The starting design was a nanobody (VHH) set against a mostly helical surface of a MerR family transcriptional regulator from Pseudomonadota. All structures and binding effects described here were computed, and none was measured.

Target sequence: MQTDITLSFEEIVRIGQCRREWLLELIEEDIISIEGRPEQAQFSGFQLARVRRAARISRDFDAGIPALGLIMRLLDEVEELRKPRPQADAAETV

Starting nanobody: QWQLVESGGGLVQAGGSLRLSCTASGFTNDPIVVGWYRQTAGNEREWVAYIFIEGLEAYADSVEGRFTISRDNAKNTVYLQMNSLKPEDTAVYYCAALRLSLVGEKANVYWGQGTPVTVSS

This is the structural model for those sequences.
């Protein structure tokens, strides 16, 4: 499930093509969870994907950080609810 | 196929009211969030209000207490009731919806075309 790549904060900024301040806000709001200080944190492939998802939503929906936090939590809740359904494949093939 | 259409804009005097509608066609499930935005010429688009799928509402400070967002799922329509309108509310109002795609777990965003609102003093 999780990739085995690890990335630094600066690599996330460069690959995700986002502002450093914006990424720090994602971390501060716990949209992206890390251990320790950002400059020393190691980021997984899942965290990169999450940054890229947040960036797309922010760009396409014009969402600021507070709204983005709520949106990302709701998306997590919806995805968690889909995991336990036995007929989820019928609902997921739309 | 999938589309959002705003309506209800127009000319109104300061202190008046308007109700904007954002109607979705082609959607089979509720969006995660619907938002209203507004834009004046030469300026960046600004957020006005959100309504989230579980019912939470949020408003920009400049409109809180005057605007109310609501949803009628039977009509696939989100409303923005705008009361106590001021000249600074003059803008083109847009609605946008975010839906979770069941394929690839991607969030899809749809925007309406905009409906102009003019508030005269």
């Amino acid at each position: 499930m999780q990739t085995d790549i690890t990335l630094s904060f600066e690599e996330i900024v460069r690959i995700g093509q986002c502002r450093r301040e914006w990424l720090l806000e994602l971390i501060e709001e716990d949209i992206i969870s890390i251990e320790g200080r950002p400059e020393q944190a190691q980021f997984s492939g899942f965290q990169l994907a999450r940054v890229r998802r947040a960036a797309r939503i922010s760009r396409d929906f014009d969402a600021g950080i507070p709204a983005l936090g709520l949106i990302m939590r709701l998306l997590d809740e919806v995805e968690e609810l889909r995991k336990p359904r036995p007929q989820a494949d019928a609902a997921e093939t739309v | 196929q999938w589309q959002l259409v705003e309506s209800g804009g127009g000319l109104v005097q300061a202190g008046g009211s308007l109700r904007l509608s954002c109607t979705a066609s082609g959607f089979t499930n509720d969006p995660i969030v619907v938002g209203w935005y507004r834009q004046t010429a030469g300026n960046e688009r600004e957020w006005v209000a959100y309504i989230f799928i579980e019912g939470l509402e949020a408003y920009a400070d400049s409109v809180e207490g005057r605007f109310t967002i609501s949803r009628d799922n039977a009509k696939n329509t989100v409303y923005l009731q705008m009361n106590s309108l001021k000249p600074e509310d003059t803008a083109v109002y847009y609605c946008a919806a975010l839906r979770l795609s069941l394929v690839g777990e991607k969030a899809n965003v749809y925007w309406g075309q905009g409906t102009p609102v003019t508030v005269s003093s």

Residues are numbered sequentially along each chain, not by an antibody scheme. The target's F61 sat among the binder's V33, Y50, A96, L98, V109 and W111. Beside it, framework residues Y37 and W111 hydrogen-bonded to the target backbone, and the binder's R45 formed a salt bridge with target D62. CDR1 and CDR2 covered a nonpolar helical face made of target A67, L70, I71, L74 and L75, while CDR3 also reached target R53, I57 and V78.

## Variant 1: E105R

E105R made predicted affinity far lower than that of the starting design, which remained the current lead. In CDR3, E105 had hydrogen-bonded through its backbone to target R53 while lying near the like-charged target E79. Reversing the charge might have relieved that repulsion, but the variant had no reliable pose. Target R53 and R82 were also nearby and may have repelled another arginine.

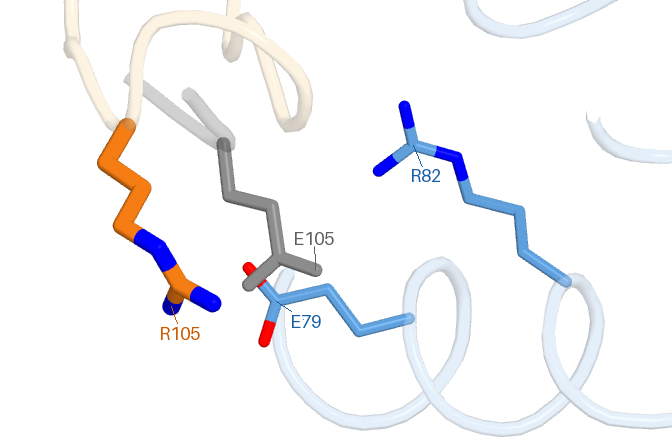
E105R laid onto the earlier pose, with the old side chain in gray, the new one in orange, and target E79 and R82 in blue. Throughout, dashed lines are the polar contacts of just the one model drawn; the description keeps to bonds found in a majority of the models.

## Variant 2: Y50W+L100V+V109Y

The calculation strongly disfavored Y50W+L100V+V109Y. The binder's Y50 and V109 had both touched target F61, and its L100 had rested on target L75 and V78. Two larger rings could have crowded F61 while the shorter valine lost reach, but no dependable complex emerged to show this, and the three effects could not be separated here.

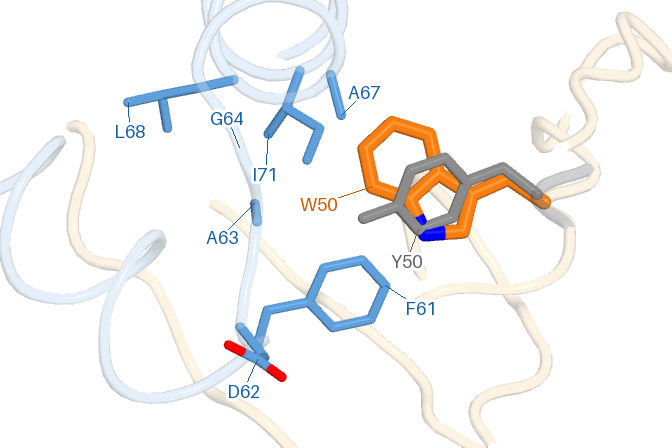
Y50W laid onto the earlier pose, with target residues including F61, A67 and I71.

## Variant 3: G35R

With G35R, predicted affinity was far lower. G35 in CDR1 had only grazed target F61, and the arginine variant could not be placed with confidence. A long, charged side chain probably found neither room nor enough water beside that aromatic ring.

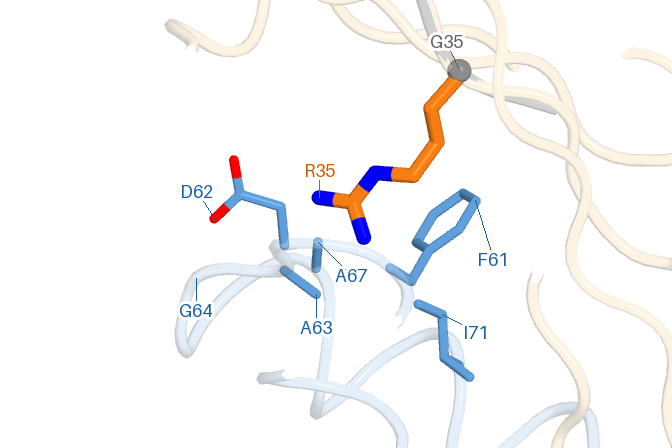
G35R superimposed on the earlier pose, near target F61, D62, A67 and I71.

## Variant 4: G35W

G35W was heavily disfavored by the calculation. Tryptophan offered a nonpolar partner for target F61, yet it too left the binding arrangement uncertain. Since both a charged and an aromatic replacement fared badly, size was the likelier problem. Glycine's faint contact did not necessarily mean there was space to fill.

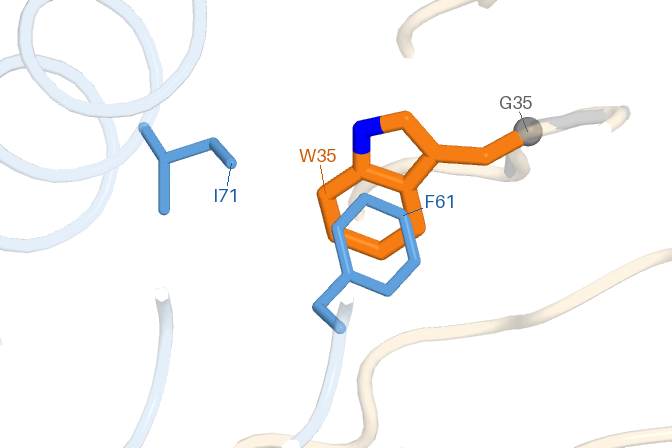
G35W laid onto the earlier pose, beside target F61 and I71.

## Variant 5: I32F+L56W

Predicted affinity was lower for I32F+L56W than for the current lead. I32 in CDR1 had lain against target L74 and L75, and L56 in CDR2 against target L70. Both replacements kept a hydrophobic character, which suggested a problem of shape or bulk along the helix. The pose was too uncertain to assign the loss to either.

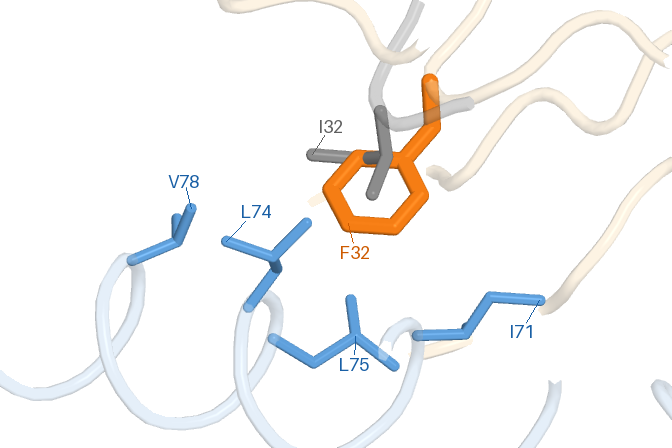
I32F with target I71, L74, L75 and V78.

## Variant 6: F52R

F52R lowered predicted affinity sharply. The CDR2 phenylalanine had covered target L70 and L74, and no trustworthy pose was found with arginine. Leucine side chains offer nothing to compensate a buried charge, so the change probably spoiled a well-matched hydrophobic contact.

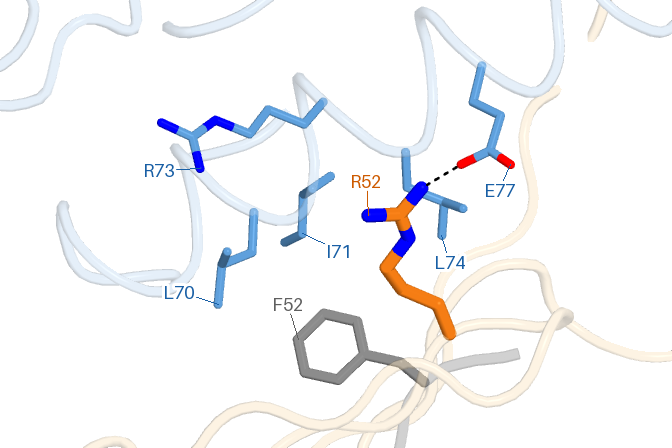
F52R with target L70, I71, R73, L74 and E77.

## Variant 7: I32Y

The single change I32Y was strongly disfavored by the calculation. Isoleucine had fitted against target L74 and L75, whereas the tyrosine variant had no well-defined placement. A ring may have been too large here, with the hydroxyl adding a cost of burial. That reading also fitted the milder loss in the variant containing I32F.

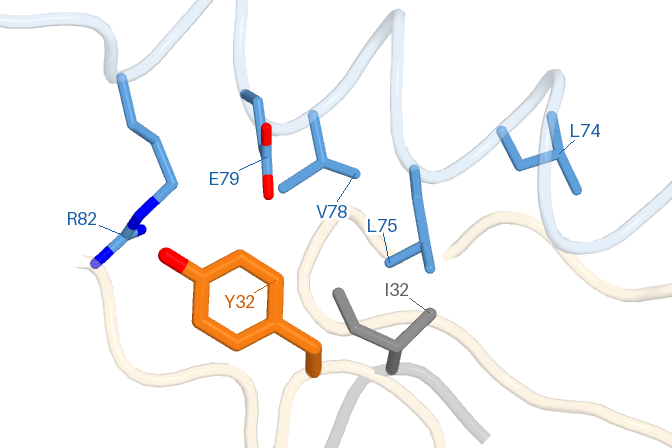
I32Y with target L74, L75, V78, E79 and R82.

## Variant 8: V109Y

On its own, V109Y gave far lower predicted affinity. V109 in CDR3 had nestled against target D60 and F61, and tyrosine, which yielded no reliable complex, probably overfilled that space. This change could have sufficed for the loss in variant 2, so the individual effects of Y50W and L100V remained unknown.

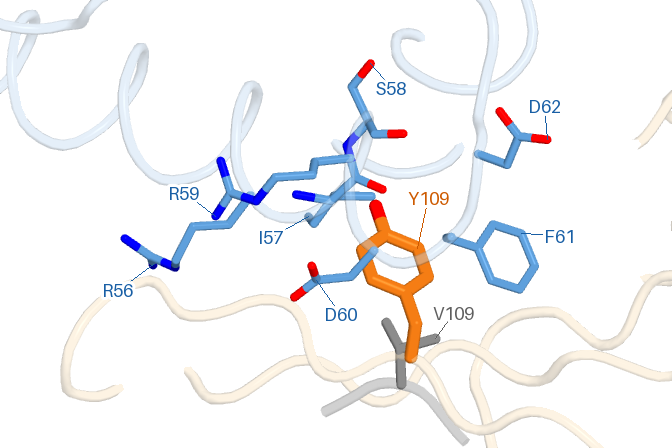
V109Y laid onto the earlier pose, with target residues R56 through D62.

## Variant 9: L56T+E105G

L56T+E105G had higher predicted affinity than the start and became the current lead. The binder's T56 kept leucine's contact with target L70, and G105 kept the backbone hydrogen bond to target R53, which needs no side chain. The binder's K106 also gained a contact with target R56. Removing the acid near target E79 or loosening the loop may have helped, although neither change was tested alone.

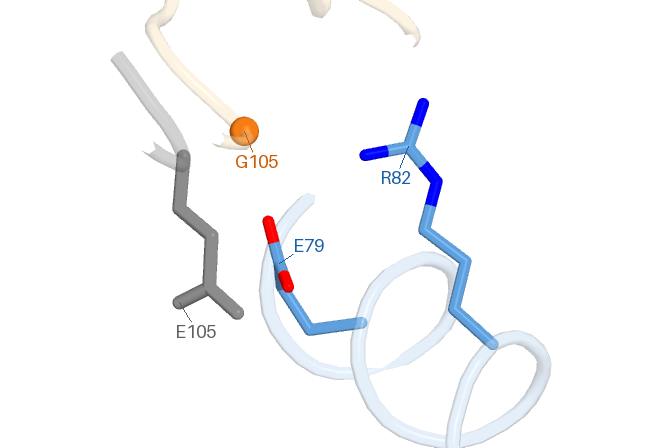
E105G with target E79 and R82.

## Variant 10: A107V

The calculation favored A107V, and it was carried forward. In the current lead, this CDR3 alanine had touched target I57 and made a backbone hydrogen bond to target R56. Valine kept I57 and also reached target L75, while the hydrogen bond and the binder's K106 contact with R56 disappeared. Bridging two nonpolar side chains with a slightly larger residue apparently outweighed those losses.

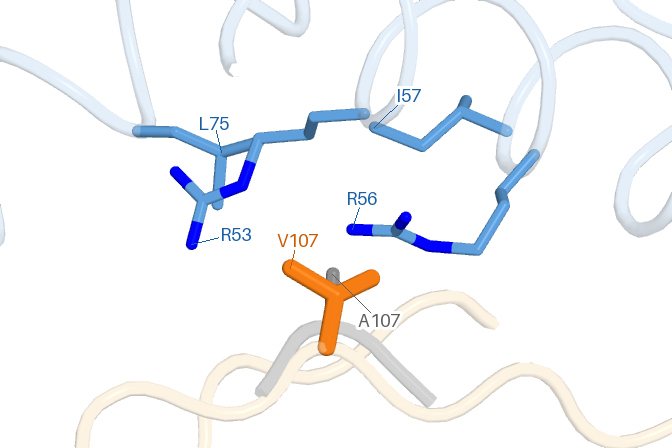
A107V with target R53, R56, I57 and L75.

## Variant 11: E54D+A58M+G105D

Predicted affinity was higher with E54D+A58M+G105D, which became the current lead. In CDR2, D54 touched target L74 as glutamate had, and M58 reached target A67 and L70 where alanine had made no lasting contact. In CDR3, D105 retained the backbone bond to target R53 and added a salt bridge with target R82, although it lay against the like-charged E79. The backbone of the binder's L100 also gained a hydrogen bond to R82.

Both the added hydrophobic coverage and the links to R82 were plausible sources of the gain, but the credit belonged to the set.

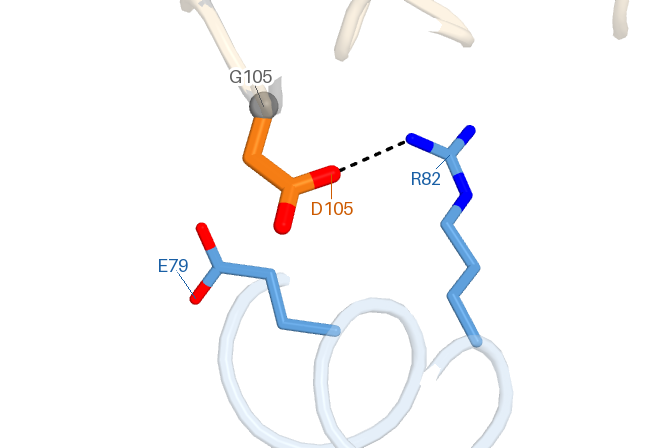
G105D with target E79 and R82.

## Variant 12: A96W+L100Y+L102E

A96W+L100Y+L102E left predicted affinity far below that of the current lead. Of these CDR3 residues, A96 had sat against target F61, L100 had spanned target L75, V78, E79 and R82, and L102 had only brushed R82. The variant gave no convincing pose. Large rings at the two closely packed positions were a likely cause, though the new acid could not be excluded.

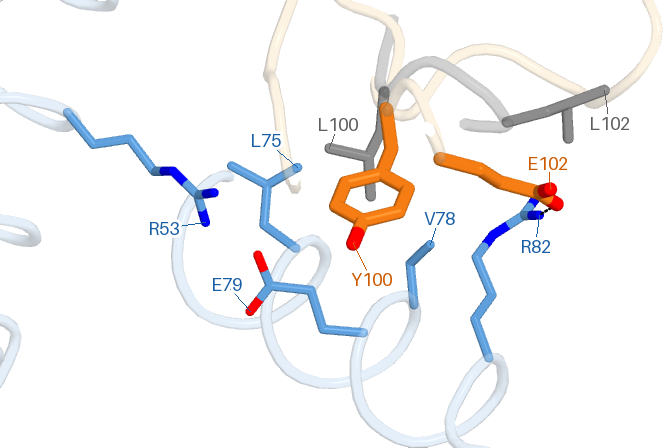
L100Y and L102E with target R53, L75, V78, E79 and R82.

## Variant 13: A96Y+L100Y

The pair A96Y+L100Y was strongly disfavored by the calculation. The binder shifted, with Y96 only skimming target D60 and F61. Y100 hydrogen-bonded to target R53 and lay against R53, I57 and L75, giving up leucine's contacts with V78, E79 and R82.

The binder's W47 and Y50 picked up target A63, and its F52 reached target I71. However, Y37 lost its bond to the target's F61 backbone, I32 left target V78, and L98 left target I57. The added bulk seemed to have displaced the binder into a poorer fit despite the new contacts.

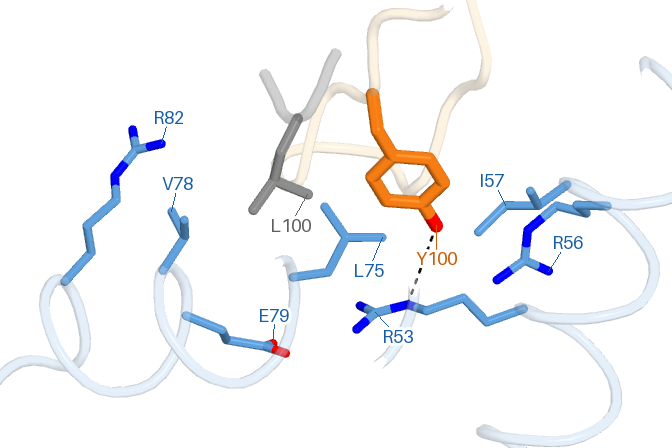
L100Y with target residues including R53, I57, L75, V78 and R82.

## Variant 14: I32W+D105N

For I32W+D105N, predicted affinity was far lower. W32 touched only target V78, whereas isoleucine had also covered L74 and L75. N105 kept the backbone bond to target R53 but replaced the salt bridge to target R82 with a hydrogen bond. The binder's I53 and D54 also came away from target L74, and its L98 from target I57. The result fitted the other losses with rings at position 32, though removing the charge may have contributed.

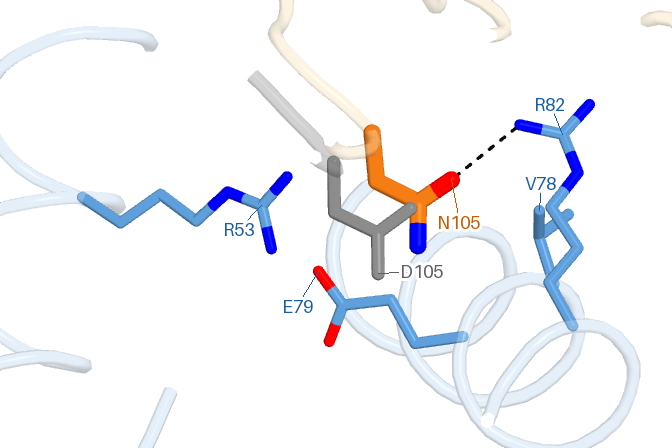
D105N with target R53, V78, E79 and R82.

## Variant 15: S101L+D105E

S101L+D105E left predicted affinity essentially unchanged and was not kept. Binder position 101 bonded to target R82 through its backbone with either side chain. E105 preserved the contacts with target R53 and E79 but lacked the salt bridge to R82. Either that bridge was worth little or the leucine made up for it, and the contacts did not settle which.

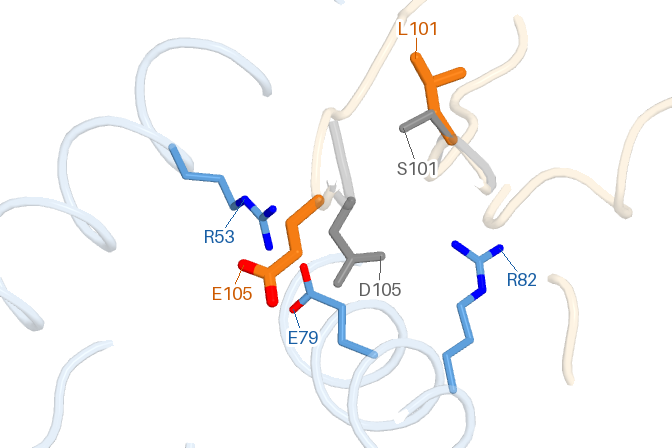
D105E and S101L with target R53, E79 and R82.

## Variant 16: L100G+D105S

The calculation disfavored L100G+D105S. Glycine reduced leucine's broad contact with the helix to a slight touch on target L75, and S105 retained only the backbone bond to target R53. The binder's I32 also lost target V78, and its M58 lost target L70. Since variant 15 had shed the salt bridge without a net cost, lost packing seemed the likelier cause, but it was not isolated.

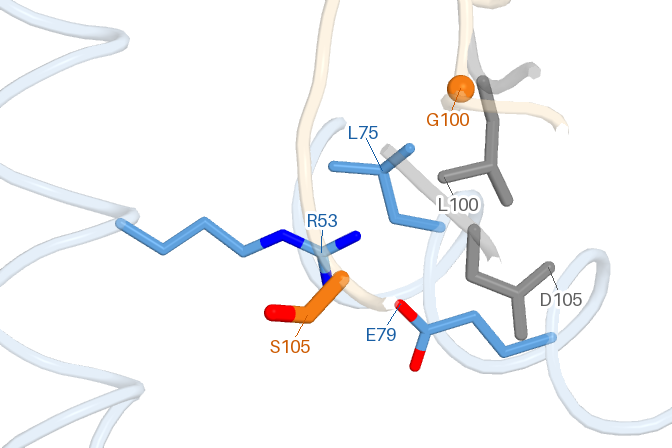
D105S and L100G near target R53, L75 and E79, with the old binder laid onto the new pose.

## Variant 17: I53L+L98K

Predicted affinity dropped steeply with I53L+L98K. I53 in CDR2 had touched target L74, while L98 in CDR3 had lain among target I57, F61 and I71. No dependable pose remained. Burying lysine in that hydrophobic cluster looked more damaging than exchanging isoleucine for leucine, although this was an inference from chemistry alone.

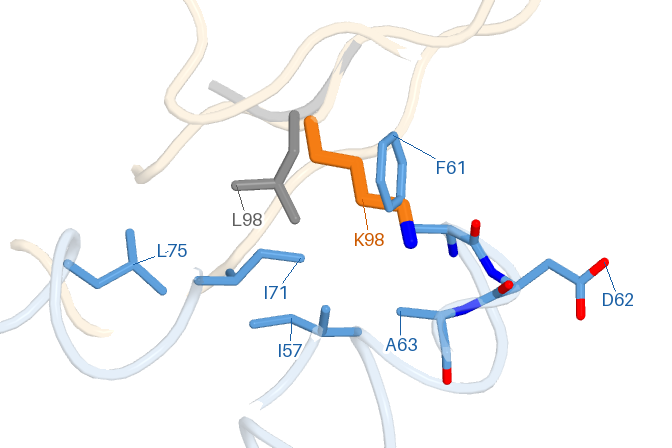
L98K laid onto the earlier pose, with target residues including I57, F61, I71 and L75.

## Variant 18: D30R

D30R made no appreciable difference to predicted affinity, and the current lead stood. Neither residue at this CDR1 position made a persistent contact with the target, which probably explained why even a charge reversal was tolerated.

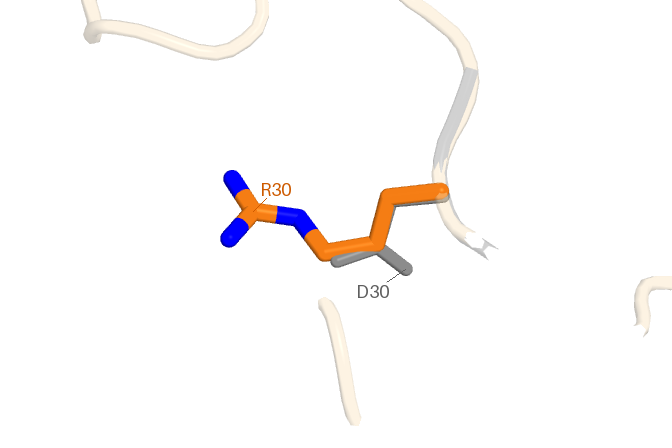
D30R, with no target residue close enough to be drawn.

## Variant 19: D54A

With D54A, predicted affinity was lower. The binder's D54 had rested against target L74, and alanine made no stable contact in its place. Nearby, the binder's M58 lost target L70 and gained target P66. Aspartate may have helped through packing and by positioning CDR2, since it had shown no salt bridge to the target.

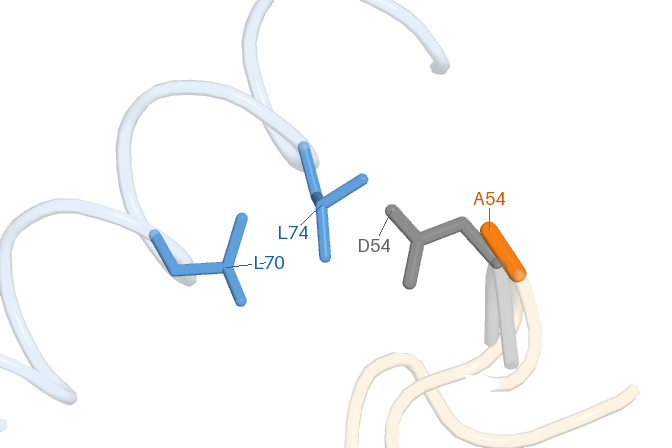
D54A with target L70 and L74.

## The final design

The best design overall was variant 11, which differed from the start by E54D+L56T+A58M+E105D+A107V. Its predicted affinity was far higher than the starting design's, and its interface was modelled with confidence.

Final nanobody: QWQLVESGGGLVQAGGSLRLSCTASGFTNDPIVVGWYRQTAGNEREWVAYIFIDGTEMYADSVEGRFTISRDNAKNTVYLQMNSLKPEDTAVYYCAALRLSLVGDKVNVYWGQGTPVTVSS

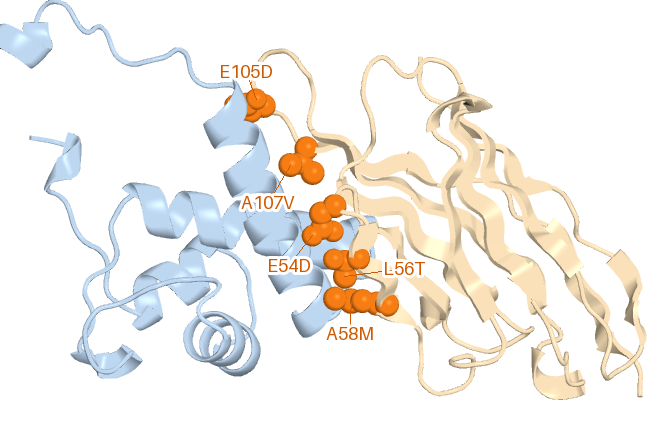
The whole final complex, with the target in pale blue, the binder in pale orange and the side chains that differ from the start as orange spheres.

## What this target wants

The predictions favored a close, nonpolar enclosure for target F61. The binder supplied it with V33, Y50, L98 and W111 and with small residues at G35, A96 and V109, while Y37 and W111 hydrogen-bonded to the target backbone. Along the target helix from A67 to V78, the favored design used aliphatic I32 and L100, aromatic F52 and flexible M58, supported by I53, D54 and T56. Valine at binder position 107, bridging target I57 and L75, was the only gain traced to a single change.

Near target R53, E79 and R82, the favored design combined backbone hydrogen bonds from CDR3 with aspartate at binder position 105, though glutamate did about as well alongside S101L. The predictions argued against positive charge at binder positions 35, 52 and 105, against large rings at 32, 35 and 109, and against trimming D54 to alanine. On the less direct evidence of combined changes, they also disfavored rings at 96 and 100, lysine at 98 and shortening L100.